Editing a nanobody against a DUF4376 protein

Our target is a DUF4376 domain-containing protein from an unclassified Hyphomicrobium.

Here is the target sequence: MASTTYTLNGANLTPGQPFVESGIAYPANWLALASNDDLAAHGIVKTVVSDPDPTPEEIKARLVAVADRKILALQASGVTINGVAVETTEKGLIMIGGAAQRADKDPSAVCHWTIAPGVDVDLNAETTTALGLAVSNWVDAGYVTLRAVYAAIDAGTITTAAQVEDPTTVGVMGWPVATITT

And here is the starting nanobody, numbered sequentially rather than by an antibody scheme: QVQLQESGGGLVQAGGSLKLSCTASGLTSDVFQMGWFRQIARKKREFVASIYLSSGVTNYLDSVKGRFIISRDDAKNTLYLQMNSLKPEDTAVYYCAAAALILEGGKEVVTNYWGQGTQVTVSS

Backbone model:
Amino acid sequence: MASTTYTLNGANLTPGQPFVESGIAYPANWLALASNDDLAAHGIVKTVVSDPDPTPEEIKARLVAVADRKILALQASGVTINGVAVETTEKGLIMIGGAAQRADKDPSAVCHWTIAPGVDVDLNAETTTALGLAVSNWVDAGYVTLRAVYAAIDAGTITTAAQVEDPTTVGVMGWPVATITT
Amino acid sequence: QVQLQESGGGLVQAGGSLKLSCTASGLTSDVFQMGWFRQIARKKREFVASIYLSSGVTNYLDSVKGRFIISRDDAKNTLYLQMNSLKPEDTAVYYCAAAALILEGGKEVVTNYWGQGTQVTVSS
Repeated sequence: MASTTYTLNGANLTPGQPFVESGIAYPANWLALASNDDLAAHGIVKTVVSDPDPTPEEIKARLVAVADRKILALQASGVTINGVAVETTEKGLIMIGGAAQRADKDPSAVCHWTIAPGVDVDLNAETTTALGLAVSNWVDAGYVTLRAVYAAIDAGTITTAAQVEDPTTVGVMGWPVATITT
Repeated sequence: QVQLQESGGGLVQAGGSLKLSCTASGLTSDVFQMGWFRQIARKKREFVASIYLSSGVTNYLDSVKGRFIISRDDAKNTLYLQMNSLKPEDTAVYYCAAAALILEGGKEVVTNYWGQGTQVTVSS
């Protein structure tokens, strides 16, 4: 982003404000509409100062921030495995983890699981245990991908935010999907 | 050293099926994901499908989802791509790929290994 300043006889003019030059009043929008020739004719000096280009380190830090937002969004989205939706928030992981632990120890357990508001399913112990493992595997896949994305940013293989969102475009295999059929 | 060898490509009519194989040798525990990419002449490689080795989690390019199935046989160190309902736009050189996270100088580096490619041609 560039910043632009306007001066008249060494004094700053504020864009969006009226001003007076040689006894003539100018409307608040005059600077926004003036050509460079208009500015020169009225003795107004336009100075454009461009922001410095980001360093390679600043670019990498911005890309890491995009990756951090991506893993957070993935964790917030939940995962659906064979039609069973599981929240992958901290609470959701605790709930499925506890259900799977109980099911592992009690083959007769029935897990009463809500997959949507007003939509419930009953899962037997075998299915509940398998679901817990699948959710854990999905979470792990997200974090392994995050490590690969960090490494690719550091190496300069990923250079844009779009590549962080879809690293398959640069040969890094992508983020796990939110719907899995096994 | 990781080496990947593809096979199973060929000529097939639209609507047909092919099964690609990728035999891997020298895989290390650093390899975390394997997959298939494809390349049409003069274009960048396009991701097709992948599988995480420890978990079995799969990913697919949207345009092949439901038609292509990635799988593996751990005993044979072989990765498969079952391609069904093939379309002329699936014509490409298909590459097997493996991705590893390797620790170099105390930090993780992503390294990709590629096979030599196998041609798939789908005629209308």

Every structure and outcome here is a model's prediction, not a laboratory measurement.

We begin with S54P in the binder's CDR2, and the predicted verdict is improved binding. The serine only grazes target D140, and the proline makes no lasting contact. Elsewhere, binder Y52 gains target V144, while binder S50 loses target M173. Proline restricts the backbone, so it may help by shaping the loop. This mutant becomes the parent, our best design so far and the base for the next edit.

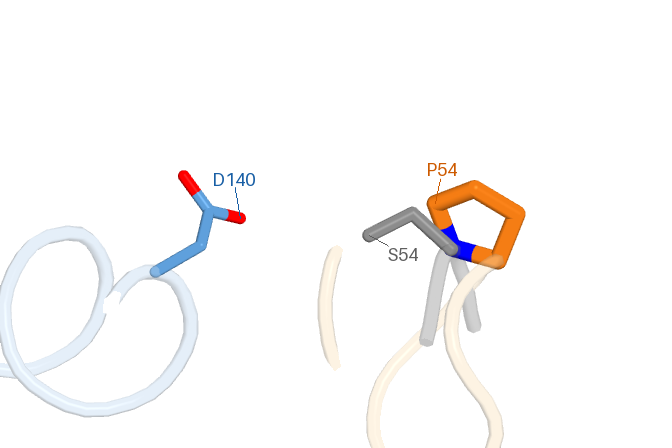
S54P beside target D140, with the old side chain in gray, the new one in orange and the target in blue. These views use one predicted model apiece and draw its polar contacts as dashes; a bond that most other predictions lack is treated as absent in the text.

Given Y52L, also in CDR2, the model expects greatly diminished binding. The parent's tyrosine lies against target A141, V144 and P176, and hydrogen bonds to target T145 and the backbone of G174. With leucine, the model cannot place the binder reliably. Leucine is hydrophobic but has neither the flat ring nor the hydroxyl, and this site probably uses both. We keep the parent.

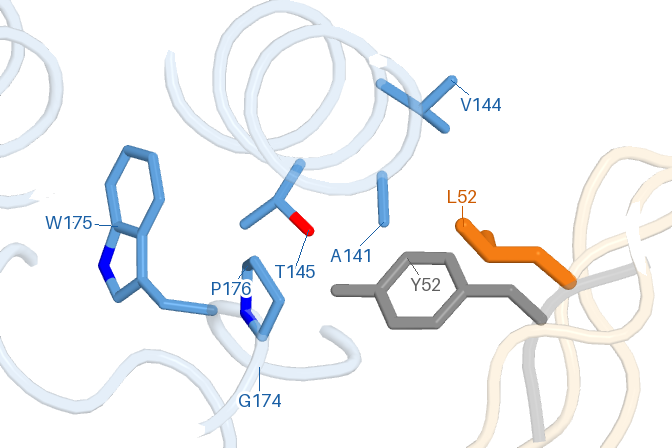
Y52L with target A141, V144, T145, G174 and P176.

The predicted verdict on Q33K, in CDR1, is sharply reduced binding. The glutamine rests against target M173, whereas the lysine mutant has no dependable position on the target. A positive charge may be costly to bury beside that greasy methionine. Glutamine stays.

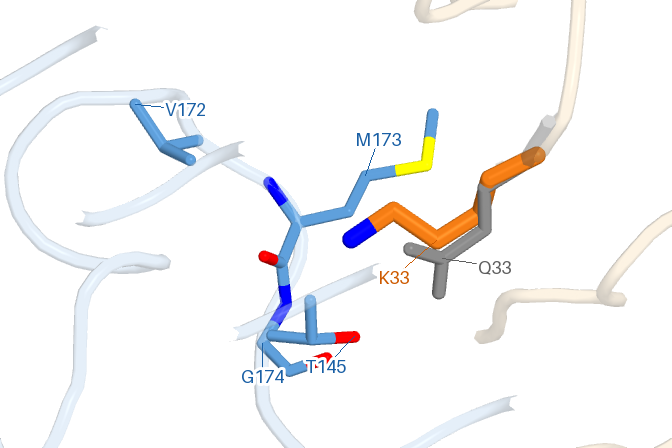
Q33K laid onto the parent's pose, near target T145, V172, M173 and G174.

The modelled effect of V57T on binding is negative. This CDR2 valine sits against target N137 and A141. Threonine gives up both and meets target I180 instead, while binder V110 picks up target A148. The two side chains have nearly the same shape, so trading a methyl for a hydroxyl probably suits this patch poorly. The parent stands.

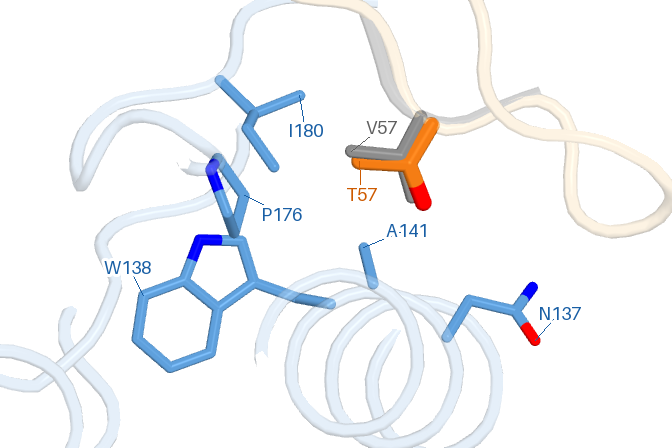
V57T with target N137, W138, A141, P176 and I180.

Now take A99F in CDR3, where the prediction is much worse binding. The small alanine just reaches target M173, and with phenylalanine the model finds no convincing complex. A light contact need not mean spare room, and the ring probably does not fit. We stay with alanine.

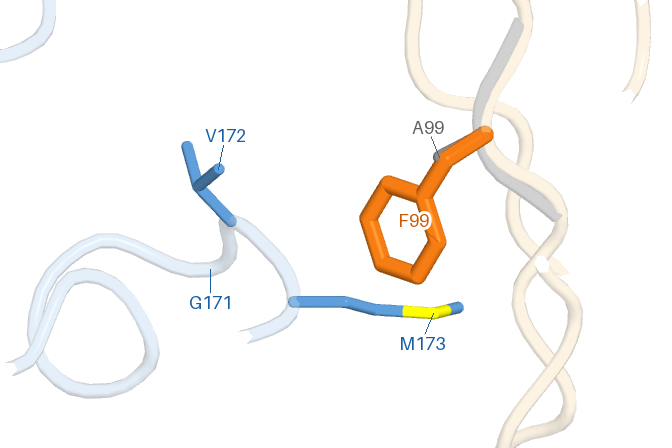
A99F laid onto the parent's pose, beside target G171, V172 and M173.

With N112F, later in CDR3, the model expects binding to fall steeply. The parent's asparagine brushes target G171 and V172, and the phenylalanine mutant cannot be placed with any assurance. Such faint contacts hardly explain the loss, though a bulky ring might crowd the target's loop. We leave this edit behind.

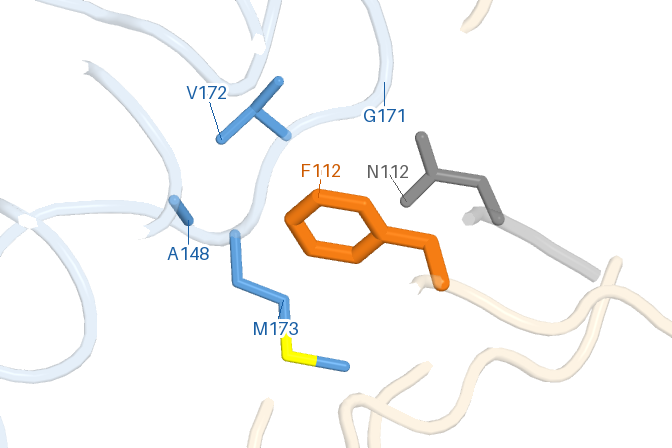
N112F with target A148, G171, V172 and M173.

For E108K, the computed verdict is greatly reduced binding. This CDR3 glutamate forms a salt bridge with target R147, and the lysine mutant yields no reliable arrangement. Reversing the charge removes an attraction and presumably sets two positive groups against each other. Glutamate stays.

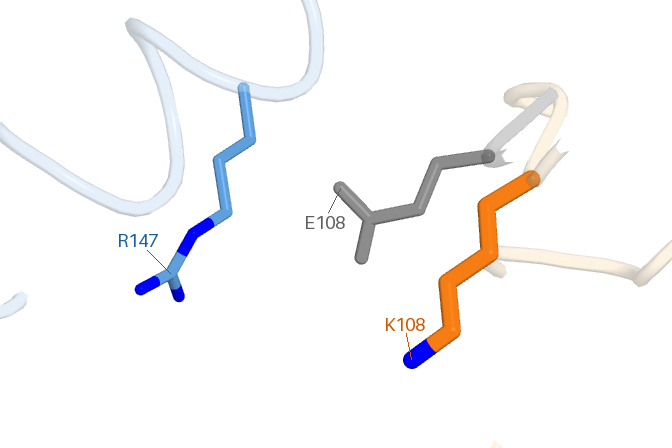
E108K beside target R147.

The predicted effect of F32Y, in CDR1, is positive. Both rings lie against V144 and A148 on a target helix. Around them, binder A99 settles against target M173 and binder V110 against target A148, while binder V57 loses target A141. The added hydroxyl shows no hydrogen bond to the target, so the benefit may come from a subtle change in seating. This mutant is our new parent.

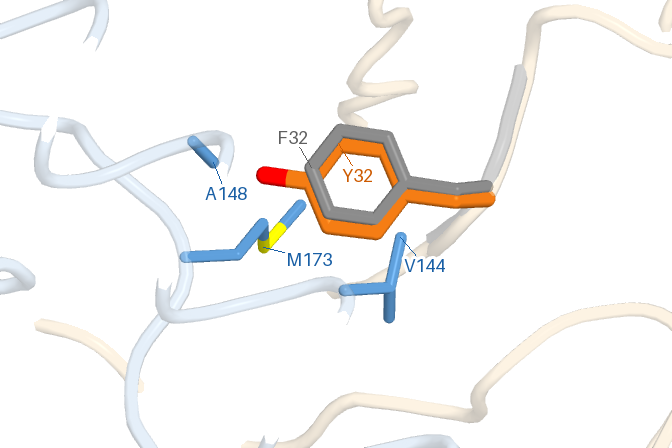
F32Y with target V144, A148 and M173.

Next comes A99L, and the model's verdict is much worse binding. Alanine now sits against target M173, and leucine reaches both M173 and V172. Binder S50 also regains target M173, but binder Y52 loses target V144 and binder V110 loses target A152. As with phenylalanine, bulk seems to be the trouble: leucine may wedge the binder away from the helix. The parent is unchanged.

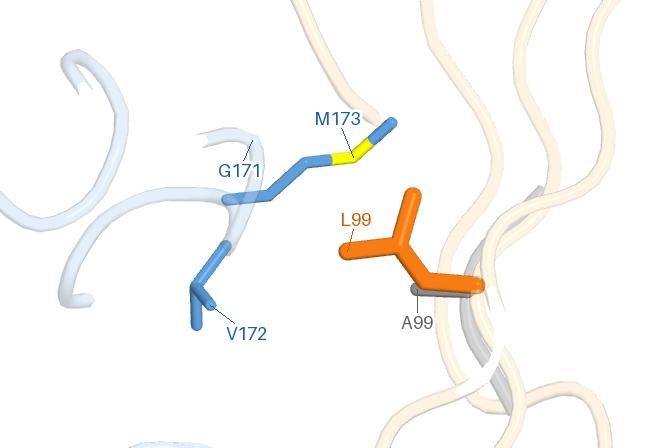
A99L with target G171, V172 and M173.

Given Y32F, Y52L and L101I together, the model expects far weaker binding. In the parent, Y32 covers target V144 and A148, Y52 makes its ring contacts and hydrogen bonds, and L101 in CDR3 leans on target R147 and A148. The mutant has no trustworthy placement. Y52L was very damaging alone and could account for this, so we learn little about L101I. None is kept.

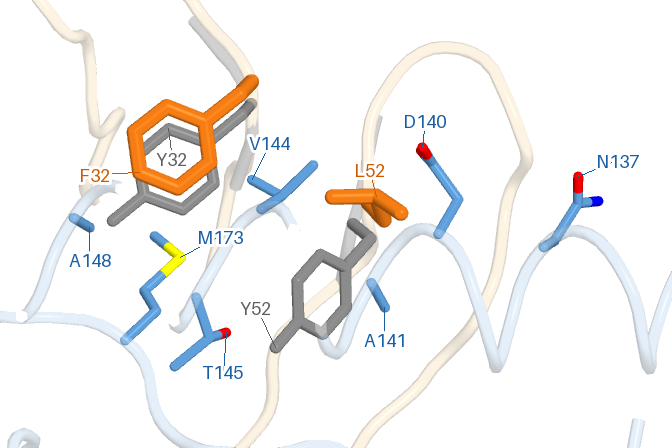
Y52L and Y32F with target A141, V144, T145, A148 and M173.

The predicted verdict on V109Y, in CDR3, is essentially unchanged binding. Valine and tyrosine alike only skim target A151. This position probably points mostly away from the interface, where a larger side chain has little to add. We keep valine.

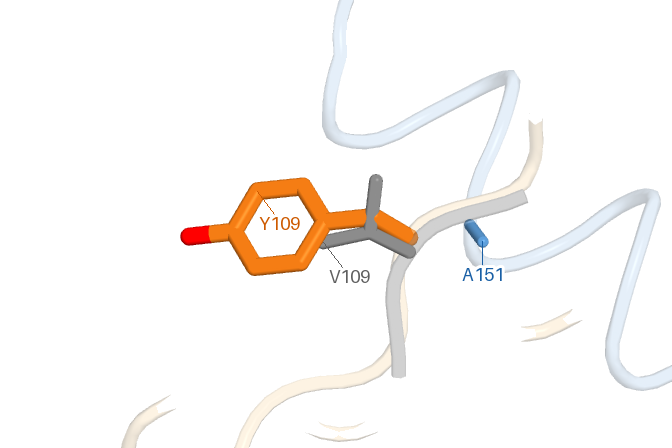
V109Y beside target A151.

The computed effect of Y32Q, G35E and V57F is strongly negative. Glutamine at 32 keeps target V144 but trades A148 for M173. At 35, in CDR1, a faint contact with target M173 becomes one with G171. Phenylalanine at 57 retains target N137 and W138 and adds I180. Binder Y52 switches a hydrogen bond from target T145 to D140, binder E108 rests against target R147, and framework F37 of the binder loses target G171 and M173. A new charge near that hydrophobic loop is a plausible culprit, but we cannot separate the edits. The parent stands.

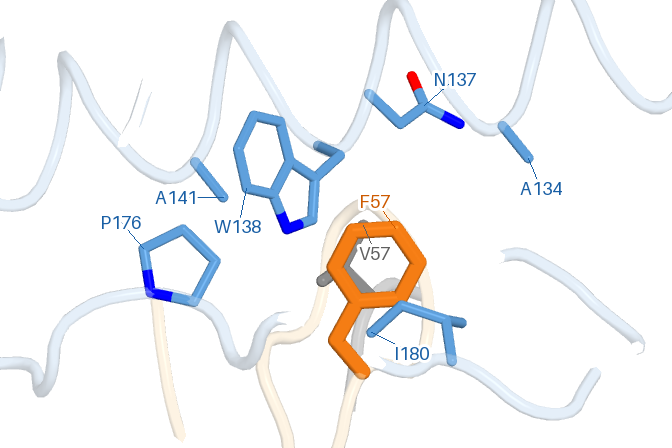
V57F with target N137, W138, A141 and I180.

For A99L, V110A and N112D in CDR3, the prediction is much worse binding. Leucine at 99 again adds target V172 to M173. Valine at 110 spans target A148, A151 and A152, whereas alanine merely grazes A151. Aspartate at 112 loses the asparagine's hydrogen bond to the backbone of target G171. Binder S50 and V57 gain target M173 and A141, respectively. Since A99L alone is very costly, the other edits cannot be judged here. We keep the parent.

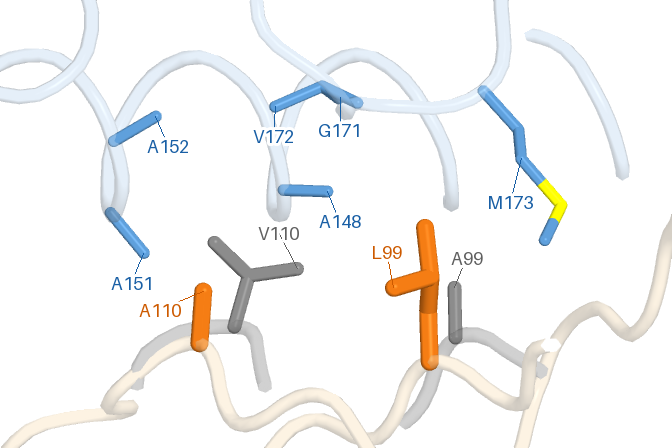
V110A and A99L with target A148, A151, A152, V172 and M173.

Given Y32V, Y52W and N59F, the model expects severely diminished binding. Both tyrosines are replaced, along with a CDR2 asparagine that hydrogen bonds to the backbone of target W175 and V177 and lies against P176 and V177. No credible complex emerges. Valine may be too short to cover target V144 and A148, and tryptophan lacks the hydroxyl at 52, but no single edit can be blamed. All are dropped.

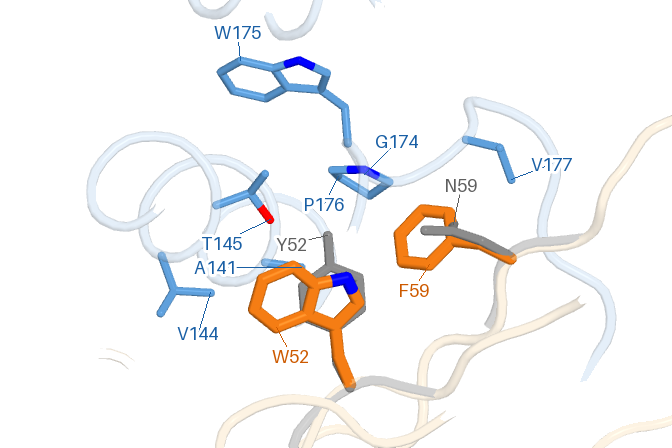
Y52W and N59F laid onto the parent's pose, near target T145, G174, W175, P176 and V177.

The modelled verdict on L101N, K107S and E108N, all in CDR3, is greatly reduced binding. Asparagine at 101 only brushes target R147 and A148, where leucine fits snugly. The salt bridges from binder K107 to target D154 and from binder E108 to target R147 both disappear. Binder Y52 also loses target V144, and binder V110 loses target A152. Small neutral polar groups seem a poor substitute for this mix of grease and charge, though each edit's share is unknown. The parent stays.

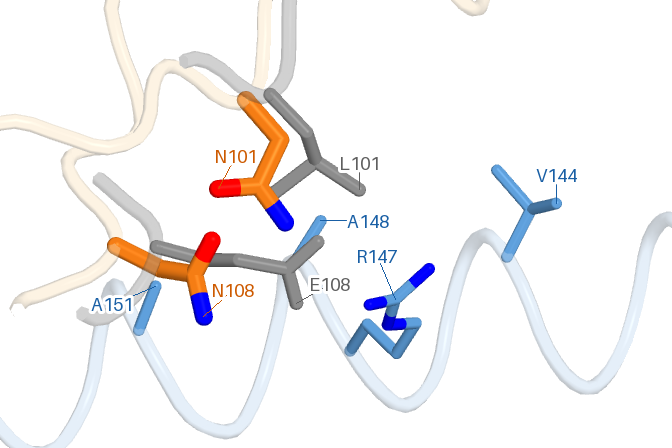
L101N and E108N with target V144, R147, A148 and A151.

The predicted effect of P54S, S55G and V110L is positive. In CDR2, the restored serine grazes target D140, and glycine at 55 loosens the contact with target N137. Leucine at 110 keeps target A148 and exchanges A151 and A152 for V172, linking the helix to the loop. Binder V57 regains target A141, while binder A99 loses its close fit to target M173 and binder N112 its hydrogen bond to target G171. Leucine's reach may help, as may glycine's flexibility, but the credit belongs to the set. Evidently proline at 54 is not essential. This mutant becomes the parent.

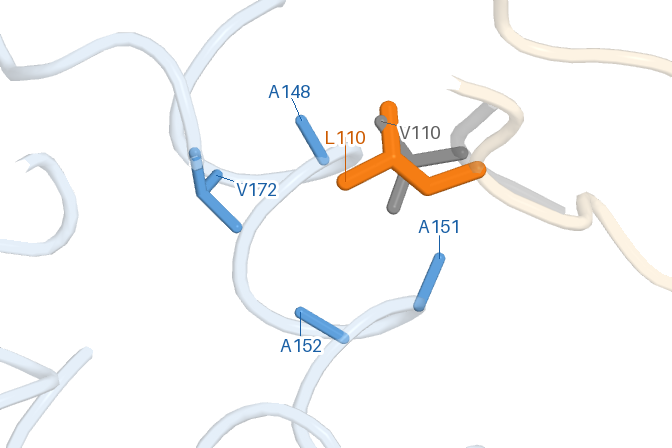
V110L with target A148, A151, A152 and V172.

With N59V, the predicted verdict is that binding holds about steady. The asparagine hydrogen bonds to the backbone of target W175 and V177 and rests on P176, while valine only skims these residues. The contacts do not explain why so little changes, although those bonds may barely repay the cost of shedding water. We keep asparagine.

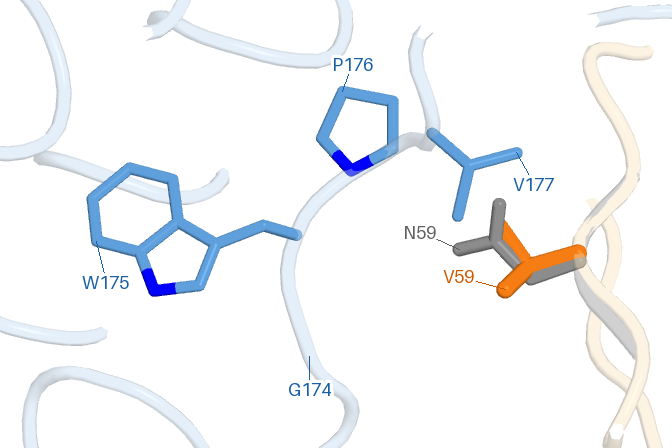
N59V with target G174, W175, P176 and V177.

The best design overall carries F32Y, S55G and V110L. It has a confidently modelled interface and is predicted to bind far better than the start.

Here is its sequence: QVQLQESGGGLVQAGGSLKLSCTASGLTSDVYQMGWFRQIARKKREFVASIYLSGGVTNYLDSVKGRFIISRDDAKNTLYLQMNSLKPEDTAVYYCAAAALILEGGKEVLTNYWGQGTQVTVSS

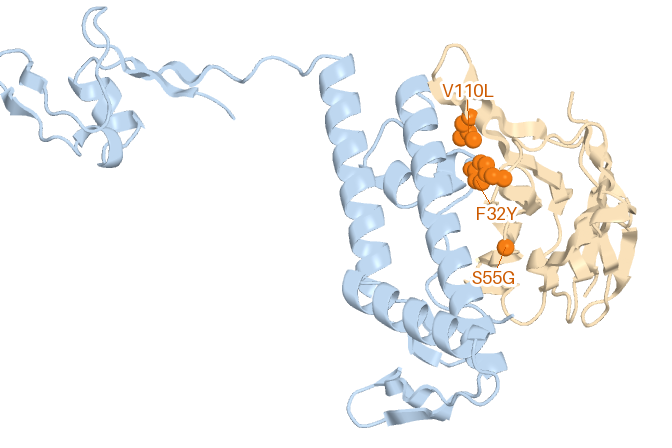
The final complex, with the target in pale blue, the binder in pale orange and side chains that differ from the start as orange spheres.

So what does this target want? The predictions favor a binder that covers both the helical face from target N137 to D154 and the loop from G171 to V177. They favor tyrosine at binder 52, joining the two through ring contacts and hydrogen bonds, and tyrosine at 32, over target V144 and A148. Valine is preferred to threonine at 57. Leucines at 101 and 110 suit the helix, and glycine at 55 is acceptable, though these were changed only in combinations.

Along the helix, the predictions favor complementary charges: binder E108 facing target R147 and, on less direct evidence, binder K107 facing target D154. Around target M173, they favor a neutral glutamine at binder 33 and a small alanine at 99, with framework F37 and F47 covering the nearby surface toward target T168. Binder positions 59 and 109 tolerate the single substitutions tried, but gain nothing from them.

What the predictions disfavor is leucine at binder 52, lysine at 33 or 108, and bulk at 99 or 112. Near this target's methionine loop, a side chain that touches more can still be one that fits less well.